# Designing a minibinder against a DUF7147 protein

The target is a DUF7147 domain-containing protein from Bacillaceae.

Target sequence: MTQRIIKLGEGYGDVFELFTLMEAMPDRVDRLLALHTIKNDEERTSLACIFKPTNQGNFHPIYICLEGIPKPNDQRNKRYEMFKALSEQFDKPIVEFTVPPSETYHEEEQYFQQIIAVLRLNHLLPPI

Starting binder: NNIDLSDLLQAQAAGLVAAREAAKKIYEEAGGDKDKQIKALEDAIKPYEKYLKKSKKKDSKKDRIARAAVKVAIKLLEWYILDVRN

All structures and changes in binding described here are computed predictions, not measurements.

## The helical face around target F16 and T20

In round 1, how does E21Q+L76A+W79G compare with the parent, the best design so far? It ranks lower, and the starting binder stays. Binder E21 has no steady contact, but in helix 3, L76 rests on target F16 and E17, and W79 spreads over F16, F19, T20, E23, M82 and L86. The variant cannot be placed reliably. Stripping away so much nonpolar surface is a likely cause, though no edit is isolated.

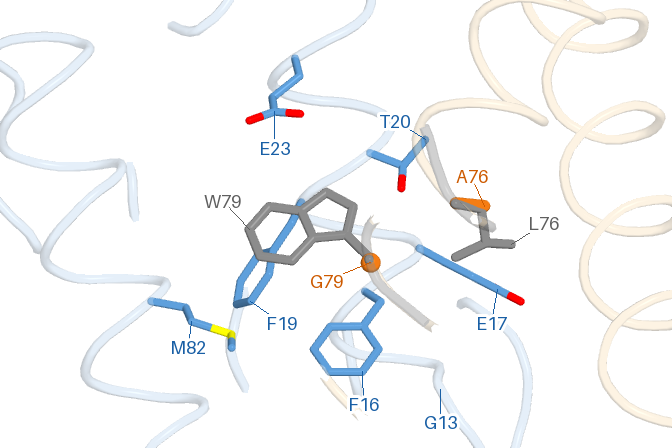
W79G and L76A are overlaid on the parent's pose near target F16, F19, T20 and M82, with old side chains gray, new ones orange and target residues blue. In every panel, a dashed line is a polar contact in that particular model; the text counts only contacts that most of the models share.

What happens with L16W+Y80E? The pair is predicted to be damaging and is dropped. Binder L16, in helix 1, lies against target E17, T20 and L21, while Y80, in helix 3, meets F16. The variant's position is uncertain. Tryptophan may crowd the first site, and glutamate may be a poor neighbor for a phenyl ring.

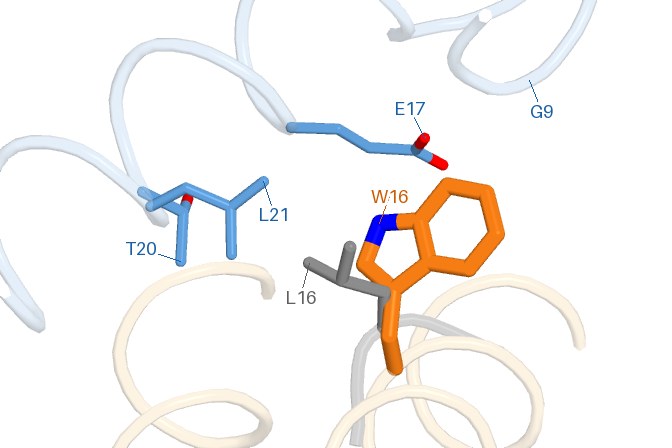
L16W is overlaid on the parent's pose beside target E17, T20 and L21.

How does D83M, near the end of helix 3, fare alone? It ranks lower, so the parent is retained. Binder D83 touches target F16 and forms a salt bridge with R79. Methionine yields no dependable pose, suggesting that extra nonpolar surface does not repay the loss of a polar partner for the arginine.

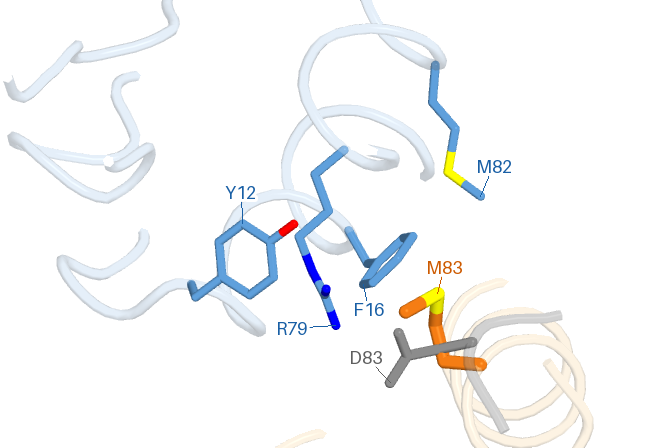
D83M is shown with target Y12, F16, R79 and M82.

What does R20K+W79Q do? The prediction is that it is damaging, and it is set aside. Binder R20, in helix 1, pairs with target E17. Lysine keeps the charge with less reach, while glutamine at binder position 79 gives up the broad ring that covers target F16, F19 and M82. Either change could explain why no clear binding arrangement emerges.

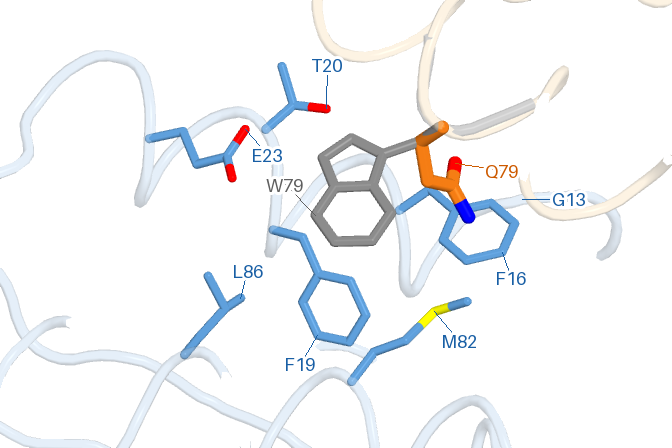
W79Q is overlaid on the parent's pose near target F16, F19, T20 and M82.

Where does Y27K+L76V rank? Lower, leaving the starting binder in place. Binder Y27, in helix 1, has no consistent contact, whereas L76 touches target F16 and E17. The variant has no trustworthy pose. Valine is shorter and less suited to helices than leucine, but replacing Y27 could also disturb the binder's fold.

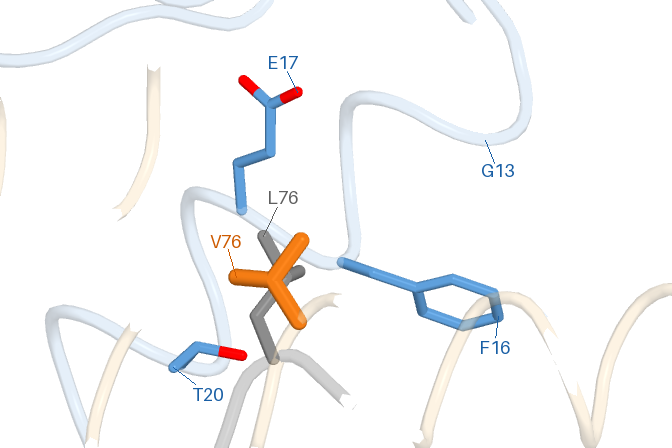
L76V is shown with target F16, E17 and T20.

## The edges of the interface

What comes of L5A+Q12H+D83Y in round 6? This set is predicted to be advantageous and becomes the parent. In the binder's opening loop, L5 leaned on target F59; A5 instead makes a backbone hydrogen bond to T54. Binder H12, in helix 1, keeps the glutamine's contacts with target L21 and M25. Binder Y83 still touches target F16 but gives up the salt bridge to R79, and binder L82 loses touch with target M82. These contacts do not clearly explain the gain, and the three edits share the credit.

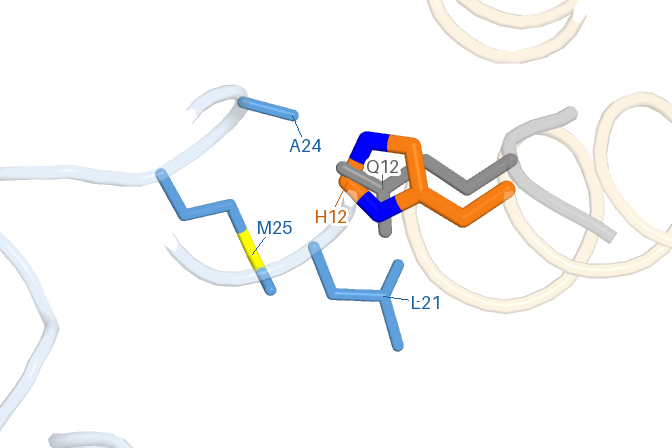
Q12H is shown with target L21, A24 and M25.

And L9E, early in helix 1? It ranks far higher and is carried forward. Binder L9 lay against target F59 and Y63; glutamate trades those contacts for a salt bridge with R4, on a target strand. Charge pairing seems to suit this spot better than nonpolar packing. Elsewhere, binder W79 picks up target L86 and binder Y83 gains K78 and M82, hinting that the whole binder sits more snugly.

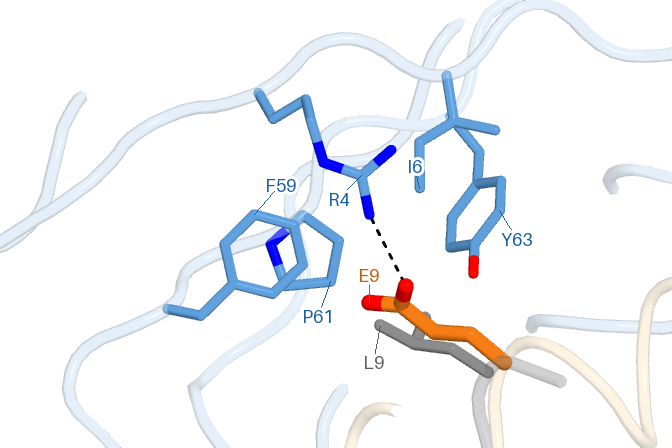
L9E is shown with target R4, F59 and Y63.

## Around target E17, K78 and R79

How is L16H+L76I received? It is predicted to be severely damaging and is discarded. Both binder leucines touch target E17 and T20, with L16 also reaching L21 and L76 reaching F16. The variant finds no reliable position. Histidine is more polar and isoleucine branches next to the backbone, so either could spoil this central packing.

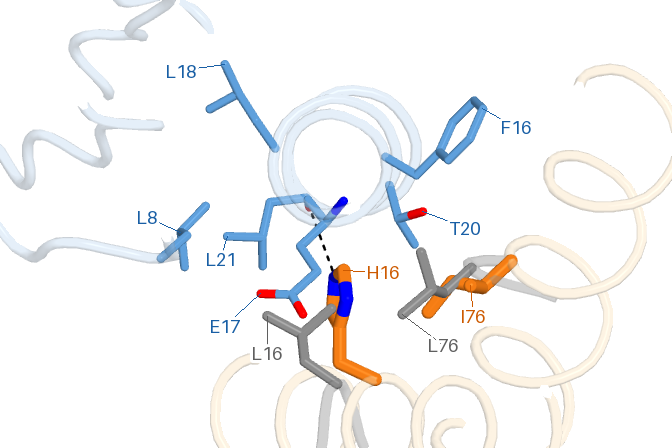
L16H and L76I are shown with target F16, E17, T20 and L21.

What is the effect of L76A+Y83F? The design ranks far lower, and the parent stands. Binder A76 touches target T20 and makes a backbone hydrogen bond to it, but loses the leucine's contacts with F16 and E17. Binder F83 keeps target F16, K78, R79 and M82, yet lacks the tyrosine's contact with Y12 and its backbone hydrogen bond to K78. Both sites give something up, so the cost cannot be divided between them.

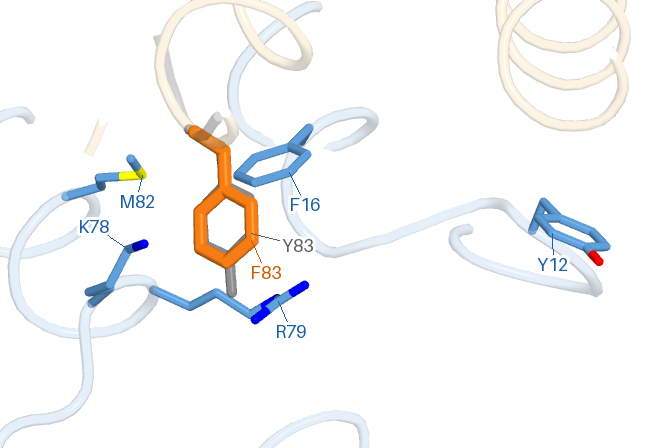
Y83F is shown with target Y12, F16, K78, R79 and M82.

## The binder's opening loop

What does D4H change in round 10? It is predicted to be tolerated, ranking about level with the parent, and is not adopted. Aspartate and histidine at this binder position both only graze target Q56. So peripheral a site probably places little demand on charge or shape.

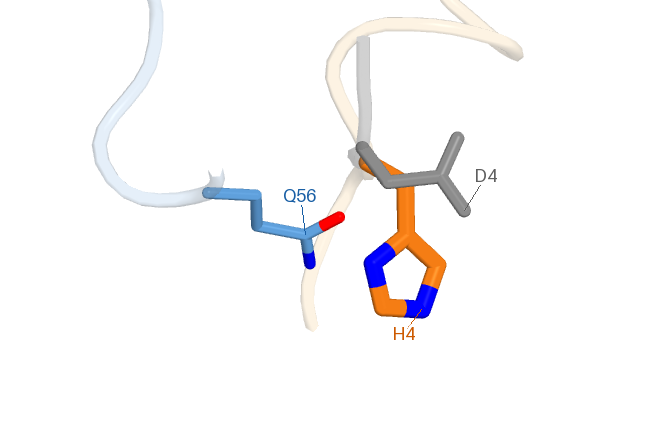
D4H is shown beside target Q56.

## Helix 3 and its neighbors

How does L76I+W79R+Y83F turn out? It ranks far lower and goes no further. All three original binder residues touch target F16, and W79 also hydrogen bonds to E23. Arginine could in principle pair with that glutamate, but it would bring charge onto the nonpolar patch of F19, M82 and L86. With three changes and no credible pose, that explanation is tentative.

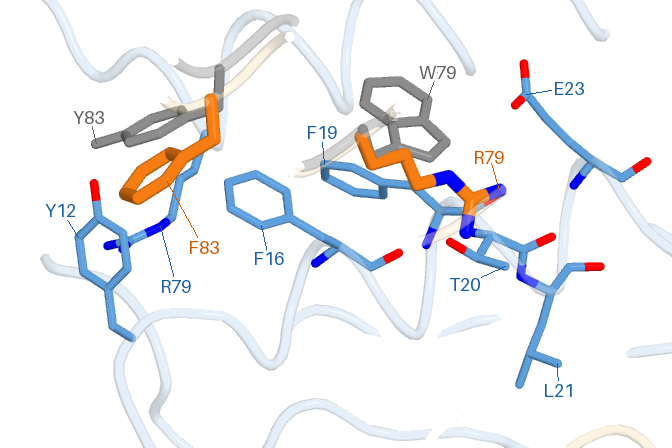
Y83F and W79R are overlaid on the parent's pose near target Y12, F16, E23 and R79.

What about R20N+L76I+Y80F? These edits are predicted to be strongly damaging, so none is kept. Asparagine cannot reproduce binder R20's salt bridge with target E17. Isoleucine reshapes the side chain facing target F16, E17 and T20, and phenylalanine removes the hydroxyl from binder Y80, which lies against target G13 and F16. The variant's placement is unresolved, and the losses may add together.

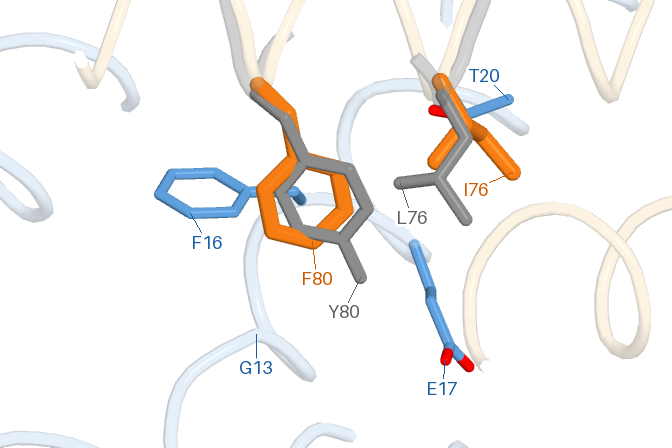
L76I and Y80F are overlaid on the parent's pose near target G13, F16, E17 and T20.

Where does I3V+L8Q+Y83L land? Far lower than the parent, which remains. Binder I3, in the loop, only brushes target Q56, and L8, in helix 1, only brushes R28. Binder Y83 is well embedded among target Y12, F16, K78, R79 and M82. Losing its ring and hydroxyl is the likeliest reason the variant has no convincing pose, although the other edits may contribute.

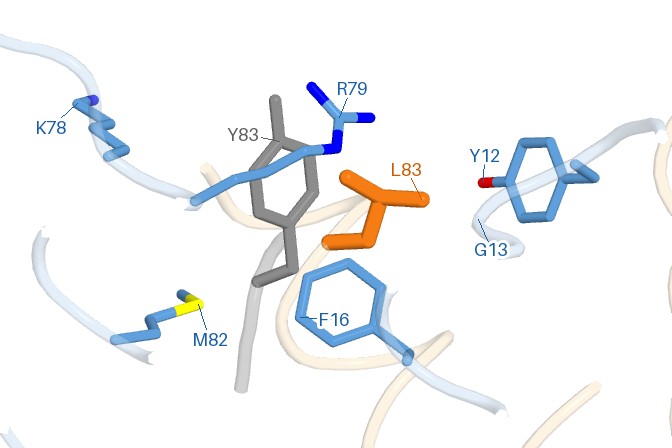
Y83L is shown with target Y12, F16, K78, R79 and M82.

What follows from R20Q+V72I+L82Y? A heavily damaging effect is predicted, and the set is dropped. Glutamine removes the charge that binder R20 offers target E17. In helix 3, the other edits enlarge V72, which meets target T20, and L82, which meets target M82. No dependable pose results, perhaps through the missing salt bridge, crowding, or both.

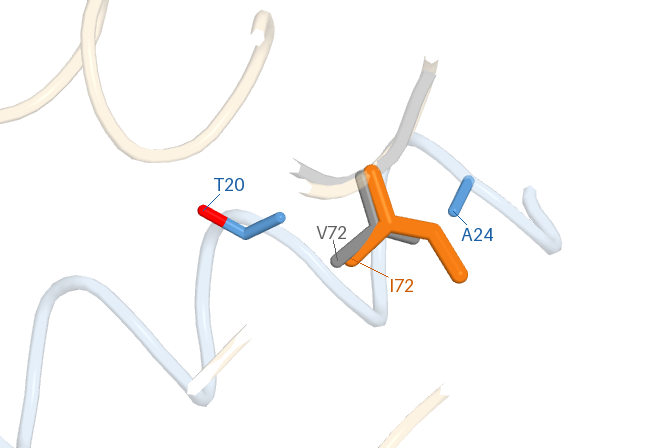
V72I is overlaid on the parent's pose beside target T20 and A24.

In round 15, how does Y83F do by itself? It ranks far lower, so tyrosine stays. Binder Y83 nestles among target Y12, F16, K78, R79 and M82, with a backbone hydrogen bond to K78. Removing only its hydroxyl leaves the binder without a reliable position. The contacts do not fully explain this, but a polar tip probably matters beside the target's lysine and arginine. That would also fit the poor showing of methionine and leucine here. This edit might alone account for the fall in rounds 9 and 11, which therefore say little about their other edits.

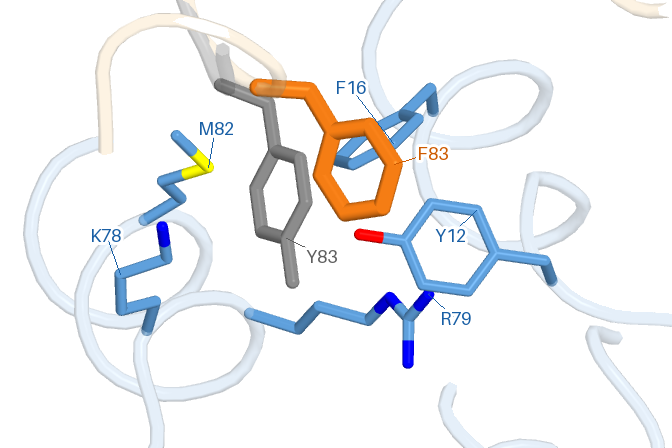
Y83F is overlaid on the parent's pose near target Y12, F16, K78, R79 and M82.

What is the outcome of K75W+L76K+Y80W? It is predicted to be very damaging, and the parent is unchanged. Binder K75 lies against target E23 and A24, where tryptophan removes a positive charge near an acid. L76K puts charge beside target F16, albeit near E17, and Y80W adds bulk against G13 and F16. Any of these could be why the variant cannot be placed with confidence.

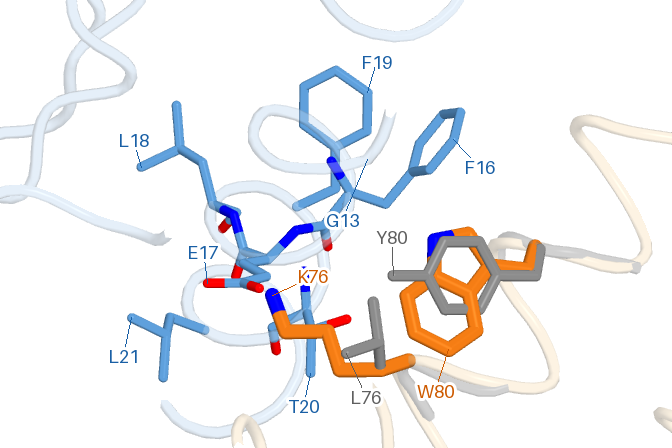
L76K and Y80W are overlaid on the parent's pose near target G13, F16, E17 and T20.

## Along helix 1

How does A13L+A23I compare? The pair ranks higher and is carried forward. Neither binder alanine has a steady target contact. Afterward, L13 just skims target Y63, and I23 still has no regular partner, so direct contacts hardly explain the gain. The larger nonpolar side chains may steady the binder's own helices, but neither edit is tested alone.

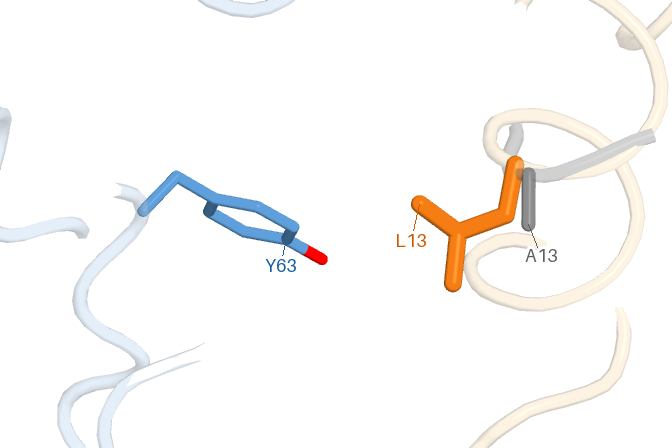
A13L is shown beside target Y63.

## What the target wants from a binder

The best design carries L5A+L9E+Q12H+A13L+A23I+D83Y. It ranks far higher than the start, and its interface is predicted with confidence.

Final binder: NNIDASDLEQAHLAGLVAAREAIKKIYEEAGGDKDKQIKALEDAIKPYEKYLKKSKKKDSKKDRIARAAVKVAIKLLEWYILYVRN

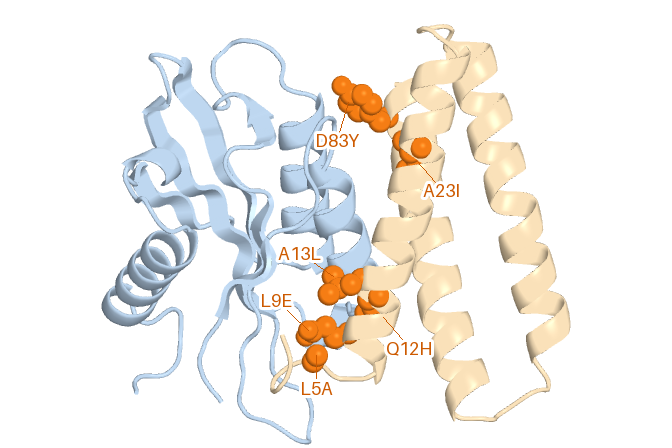
The whole final complex is shown with the target pale blue, the binder pale orange and side chains that differ from the start as orange spheres.

The predictions favor a nonpolar core over the target's helical face. Binder W79 covers target F16, F19, T20, M82 and L86 and hydrogen bonds to E23. Binder L16 and L76 flank target E17, while V72 meets T20 and L82 meets M82. Binder Y80 touches target F16 and hydrogen bonds to the backbone of Y12, a residue that binder Y27 also contacts. Every design replacing binder L16, L76, W79 or Y80 ranks lower, though always with other edits present.

Around that core, the predictions favor matched polar groups. The clearest cases are glutamate at binder position 9, facing target R4, and tyrosine at position 83, which in the final model hydrogen bonds to target K78 and R79. Binder R20 pairs with target E17, K75 lies by T20 and E23, and H12 rests on L21 and M25.

The predictions argue against a purely nonpolar side chain at binder position 83 or a return to leucine at 9. Less firmly, they discourage replacing R20 and shrinking, enlarging or charging the core residues. Binder position 4, at the fringe, appears to leave room for change.